A binder for this site on methylglutaconyl-CoA hydratase from Bacteroidota had to cover nonpolar leucine, isoleucine and phenylalanine side chains while accommodating the charged groups scattered among them. Burying the former is generally favorable, whereas the latter need polar partners to replace lost water.

Target sequence: MNDIVLFEKSNRIGKITLNRPEKRNAMSPELVSGLLEILDRVENEEDVKVVILAAAGKAFCAGADLAYIQKMQEFTPEENLEDSKRLMSLFDRIYNFPKPIIAAVQGHALAGGCGLVTVCDFAFAVPEALFGYTEVRIGFIPALVSVFLQEQIGAAKTQELLLSGDLISAQRAADLGIITESVESDHLMEKVTEFAEKLVEKNSANSMRATKLLLRNIHREERDQKLLLAAKMNAESRSHQDCKDGIAAFLNKETPNW

Starting nanobody (VHH) sequence: QLQLVESGGGLVQAGGSLRLSCTASGRTNYMGWFRQGPGKEREFVARIFWNDGITYYADSVKGRFTISRDNAKNTLYLQMNSLKSEDTAVYYCAALRVDPFGLEPEDESWGKGTRVTVSS

Structure prediction before any mutation:
């Protein structure tokens, strides 16, 4: 496939596949833009009632493209803010998408990639998948996801994960409420498809859309303000010396010294 | 390269017990046991996530085998009880390190194996 984000539909289910497996589906500008474009198309697909978000390869998504972020560190603060707002728009778009989105997590979801899972409506993961918001370990901050995650699991568990940068198991993620369920690797797509089919068969499309809209609007004004703050903090963190040192170390296959 | 050294294999009568050990040269995310019986492919037995201690077992060994760890010694254990002739295999210790930044593929390491023979 020469497309970075794939789309196919069957039986009123749309499947979006992240298709940059050689880079562990890291969110380059092209992947972010492609995913946003596909989401716009899927919204207008009248015969798609439920969406599956899947990924090719061994990892679900490794987060931001660090080489791209390093390059952006040479750009103006305004350009970095614009880039950060683009990433914000992706998370916000998924979170507010007018059809249910189910993540099929076949492998590790790291940093912003864990953020993609966090903003989906449901998520099923293989037991060997690891999850984590690892930004602090590279001198970065998990700014955008913090707004969504704290609303979902509360302040104490959010700060535990975001300040430690620790990886957790799929079962731990399920226990915390970050994902819906850990399922056997051989049965992941079967379970996700079965769940999607149940939503298609049992529920009104309009009622699911309206219910999700209501849920997303309960704290919408505060969340929008905090997401803009988070985008600014994300952009600003890129210029801190720790972030420059951390990204450079990891791109050179070294361990940073803090 | 993470080095894994198994020990504890041997000959035991059906119904008996053995305890396997595997010492790792460094830190890891997952450690586990796999086995390969005569004429069979290698199969999963049990694994543990090092950080939170959550375990997972193949159905064929649930209730009979217990995986555990000793953080101070970087050592993984497999306590095998109520052994059956079907448990006869070479048992391999395995470890998986995940790059938390996604730059490198997962790094798998395998021990050389220790033989367990269950006699009737």

Residues were numbered sequentially along each chain, without an antibody numbering scheme. Every structure was predicted and every binding outcome inferred from those predictions, with nothing measured.

At the start, binder Asn29, Tyr30, Phe49 and Val98 gathered around target Leu130, while binder Phe101 and Leu103, in the long third binding loop, met target Phe250. Each variant carried one mutation of the working design, the best binder sequence up to that point.

## Position 96: valine

With valine in place of Leu96, the nanobody was far more likely to bind, by the model. Neither residue touched the target steadily. Binder Asp52 gained a hydrogen bond to the backbone of target Ser169, while binder Phe49 and Glu104 lost some packing. The effect was probably indirect, with the shorter side chain helping to seat the loop. Val96 entered the working design.

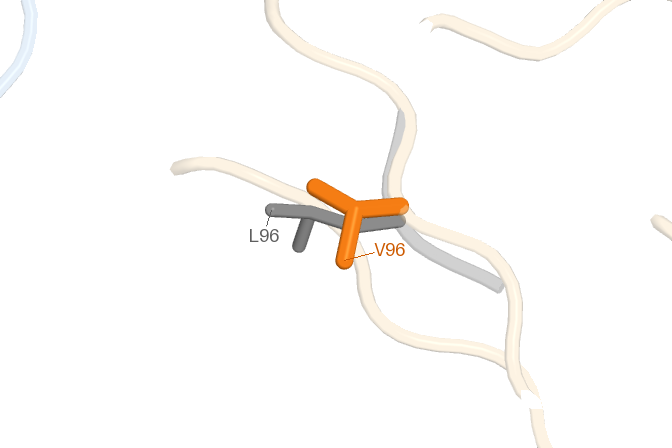
Valine (orange) in place of binder Leu96 (gray), with no target residue (blue in close-ups) near enough to be drawn. The close-ups each come from a single predicted structure, whose polar contacts are dashed; the text counts only contacts that most of the models share.

## Position 102: leucine

Leucine in place of Gly102 was predicted to be damaging. The glycine backbone had hydrogen-bonded to target Arg24, whereas leucine only grazed target Arg24 and Phe250, and binder Leu103 parted from target Leu66. The turn may have needed the flexibility of glycine, which was retained.

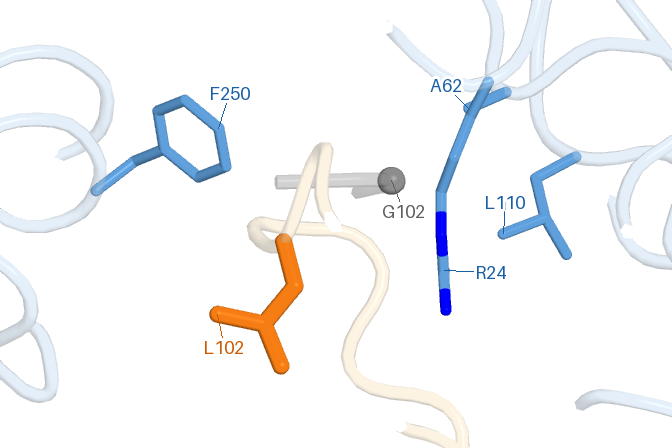
Leucine in place of binder Gly102, with target Arg24, Ala62, Leu110 and Phe250.

## Position 101: methionine

Methionine in place of Phe101 was predicted to be tolerated. Both side chains lay against target Thr134, Ile138 and Phe250, with methionine exchanging target Arg137 for Leu66. Nonpolar bulk apparently mattered more than aromaticity. With no clear gain, Phe101 stayed.

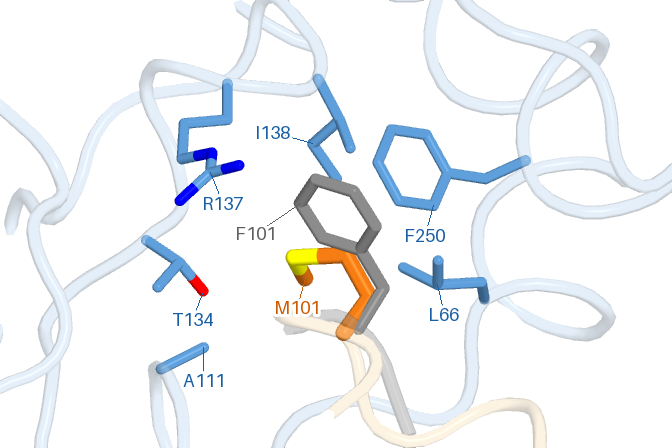
Methionine in place of binder Phe101, with target Leu66, Thr134, Arg137, Ile138 and Phe250.

## Position 100: glutamate

Glutamate in place of Pro100 made binding more likely, by the model. Proline had rested against target Thr134 and Arg137, hydrogen-bonding to the former through its backbone. The pose shifted, and glutamate instead met target Thr255 with a hydrogen bond. Binder Tyr30 gained a bond to the backbone of target Glu128, and binder Ile54 reached target Arg172, although binder Val98 lost some packing. Either the new polar partner or the wider rearrangement could have been responsible. Glu100 was carried forward.

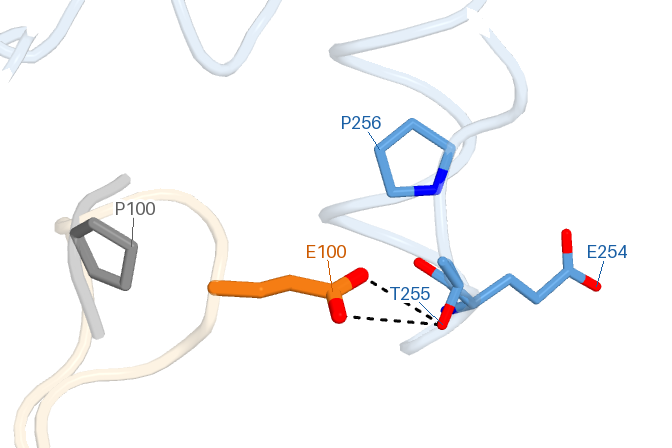
Glutamate in place of binder Pro100, with the earlier binder overlaid on the new pose beside target Glu254, Thr255 and Pro256.

## Position 99: threonine

The variant with threonine in place of Asp99 was far less likely to bind, by the model. Aspartate had only brushed target Phe250, and threonine made no steady contact. However, binder Glu100 lost target Thr255, and binder Phe101 lost target Ala249, suggesting that aspartate helped position its neighbors. Asp99 remained.

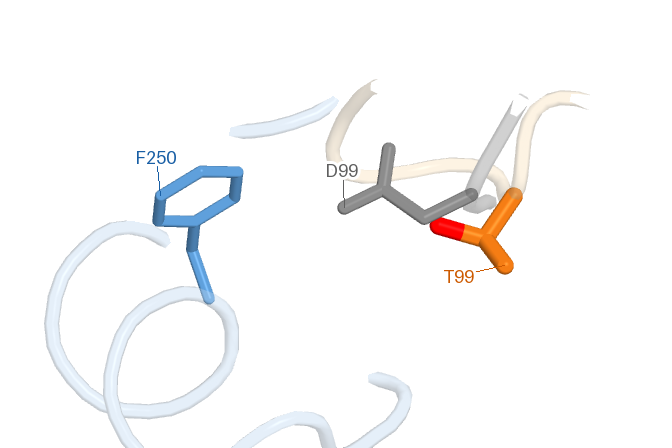
Threonine in place of binder Asp99, with target Phe250.

## Position 105: asparagine

Asparagine in place of Pro105 was predicted to be severely damaging. The proline ring had sat against target His108 and Leu110, while asparagine found no stable partner. The backbone hydrogen bond from binder Gly102 to target Thr134 also disappeared. Proline, which plausibly supplied both nonpolar surface and loop rigidity, was kept.

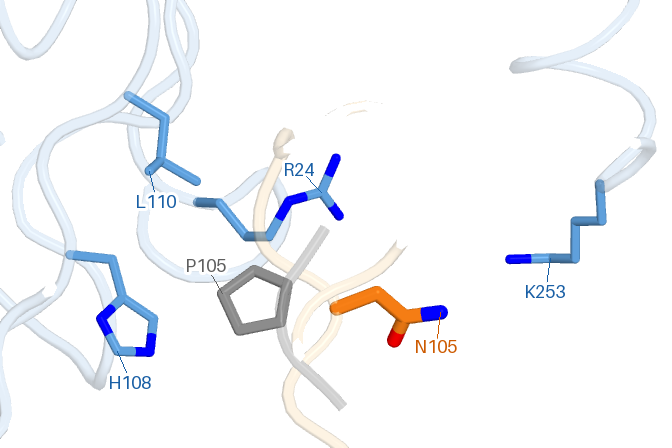
Asparagine in place of binder Pro105, with target Arg24, His108, Leu110 and Lys253.

## Position 54: serine

With serine in place of Ile54, the modelled likelihood of binding fell. Isoleucine had leaned on target Gln171 and Arg172, whereas serine only skimmed target Ser169. Long polar side chains have hydrocarbon stems, and serine was probably too small to cover them. The working design kept Ile54.

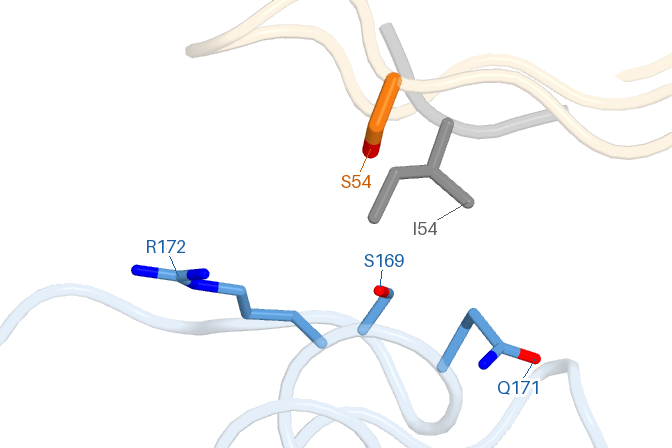
Serine in place of binder Ile54, with target Ser169, Gln171 and Arg172.

## Position 104: glutamine

Glutamine in place of Glu104 left the nanobody about as likely to bind, by the model. Glutamate had by now formed a salt bridge with target Arg24, and glutamine preserved the packing without the charge. Binder Asp107 also lost its salt bridge to target Lys58, so neither ion pair seemed essential. The mutation was not adopted.

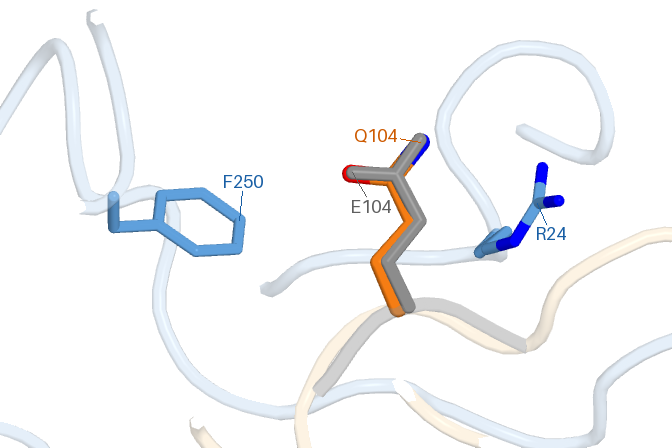
Glutamine in place of binder Glu104, with target Arg24 and Phe250.

## Position 100: tyrosine

Tyrosine in place of Glu100 was predicted to be damaging. It gave up the hydrogen bond to target Thr255 and returned to target Thr134 and Arg137, the partners proline had used. Binder Phe101 and Leu103 each lost some packing. This suggested that the arrangement reaching target Thr255 suited the loop better, and Glu100 stayed.

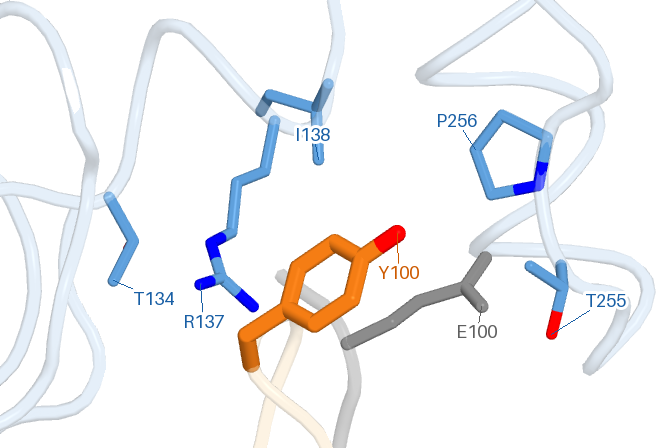
Tyrosine in place of binder Glu100, with the earlier binder overlaid on the new pose beside target Thr134, Arg137 and Thr255.

## Position 96: alanine

Alanine in place of Val96 made the design less likely to bind, by the model. Valine now lightly touched target His108 and Leu130, but alanine had no steady contact. Since valine also outperformed leucine, an intermediate size or branching near the backbone probably suited this position. Val96 was retained.

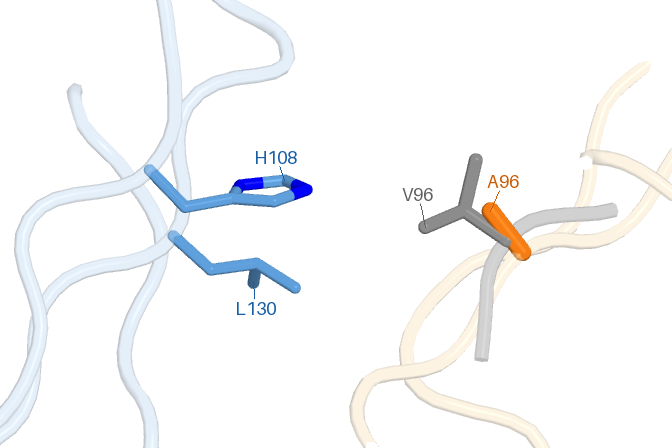
Alanine in place of binder Val96, with target His108 and Leu130.

## Position 56: asparagine

Asparagine in place of Tyr56 was predicted to be advantageous. Tyrosine had rested against target Pro127, which asparagine only grazed, and no new contacts appeared elsewhere. The contacts did not explain the gain. Asn56 joined the working design.

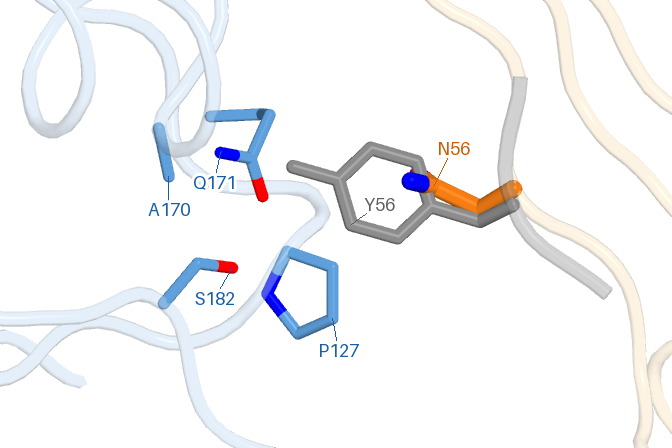
Asparagine in place of binder Tyr56, with target Pro127, Ala170, Gln171 and Ser182.

## Position 29: tyrosine

With tyrosine in place of Asn29, binding became far less likely, by the model. Tyrosine kept the contact with target Leu130 and added target Leu167. Meanwhile, binder Val98 lost that same Leu167, and binder Asp52 lost its bond to the backbone of target Ser169. The ring may have displaced better-placed neighbors. Asn29 remained.

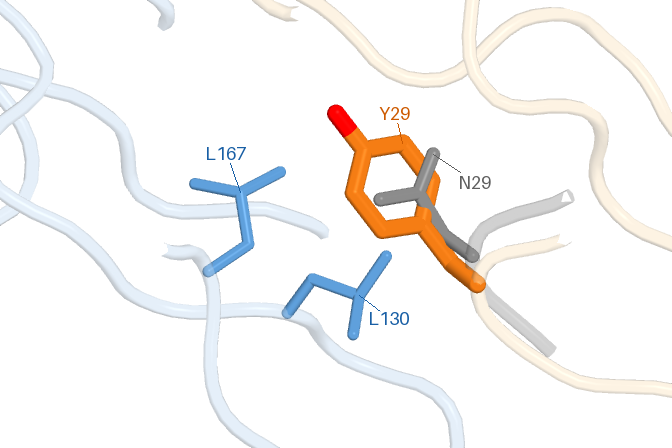
Tyrosine in place of binder Asn29, with target Leu130 and Leu167.

## Position 98: tryptophan

Tryptophan in place of Val98 was predicted to be highly damaging. Valine had fitted against target Leu167, whereas tryptophan merely brushed target Arg137. Binder Gly102 lost its bond to target Thr134, and binder Pro105 left target Leu110. The indole was probably too bulky for the space, and Val98 was kept.

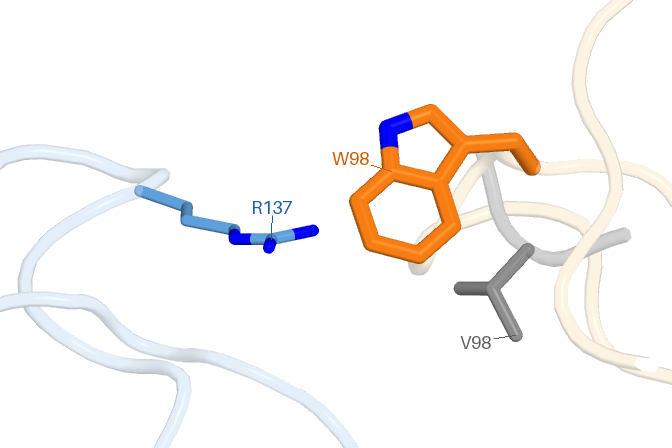
Tryptophan in place of binder Val98, with the earlier binder overlaid on the new pose beside target Arg137.

## Position 51: aspartate

Aspartate in place of Asn51 was tolerated, according to the prediction. By this stage asparagine made only glancing contact with target Asp166 and Leu167, and aspartate still grazed the latter. So loose a contact may have left the added charge solvated. Asn51 stayed.

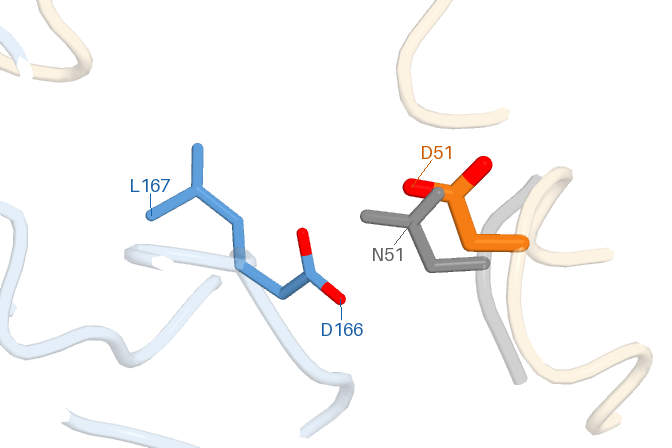
Aspartate in place of binder Asn51, with target Asp166 and Leu167.

## Position 107: glutamine

The variant with glutamine in place of Asp107 was less likely to bind, by the model. Aspartate had lightly touched target Lys58, while glutamine had no steady partner. Binder Tyr30 and Glu100 also lost their hydrogen bonds to target Glu128 and Thr255, respectively. Aspartate may have contributed through loop shape as well as charge attraction, and it was retained.

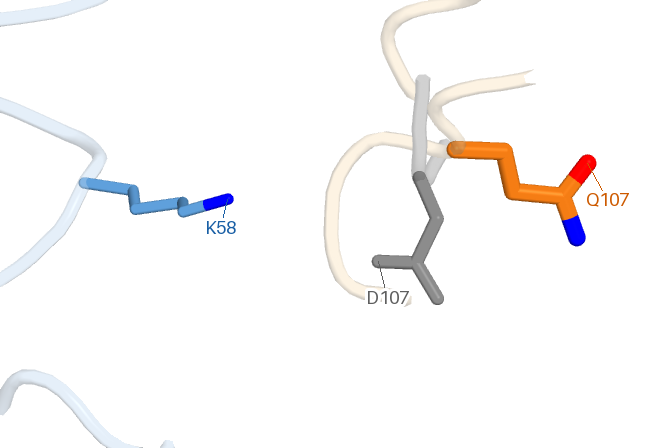
Glutamine in place of binder Asp107, with target Lys58.

## The design and its site

The best design overall combined asparagine in place of Tyr56, valine in place of Leu96 and glutamate in place of Pro100. By the model, it was far more likely to bind than the starting nanobody, and its interface was predicted with confidence.

Final sequence: QLQLVESGGGLVQAGGSLRLSCTASGRTNYMGWFRQGPGKEREFVARIFWNDGITNYADSVKGRFTISRDNAKNTLYLQMNSLKSEDTAVYYCAAVRVDEFGLEPEDESWGKGTRVTVSS

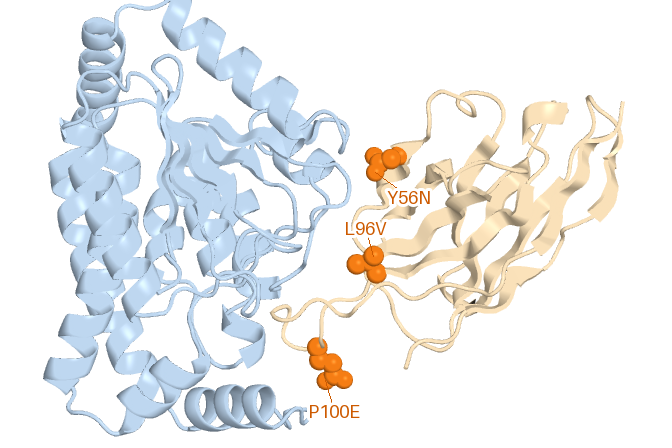
The final complex, with the target pale blue, the binder pale orange and side chains differing from the start as orange spheres.

The predictions favored a binder that covered both nonpolar patches. Binder Asn29, Tyr30, Phe49 and a compact Val98 covered target Leu130 and Leu167, while phenylalanine or methionine at binder position 101 joined Leu103 against target Ile138 and Phe250. Binder Ile54 and Pro105 extended the packing. Binder Tyr30, Asp52, Glu100 and Gly102 supplied hydrogen bonds to target Glu128, Ser169, Thr255 and Thr134, respectively.

Where the binder made little direct contact, the predictions still preferred valine at 96, asparagine at 56 and aspartate at 99 and 107, whereas charge at 51 and 104 mattered little. They disfavored bulky replacements at 29, 98 and 102, tyrosine at 100, and small polar residues at 54 and 105.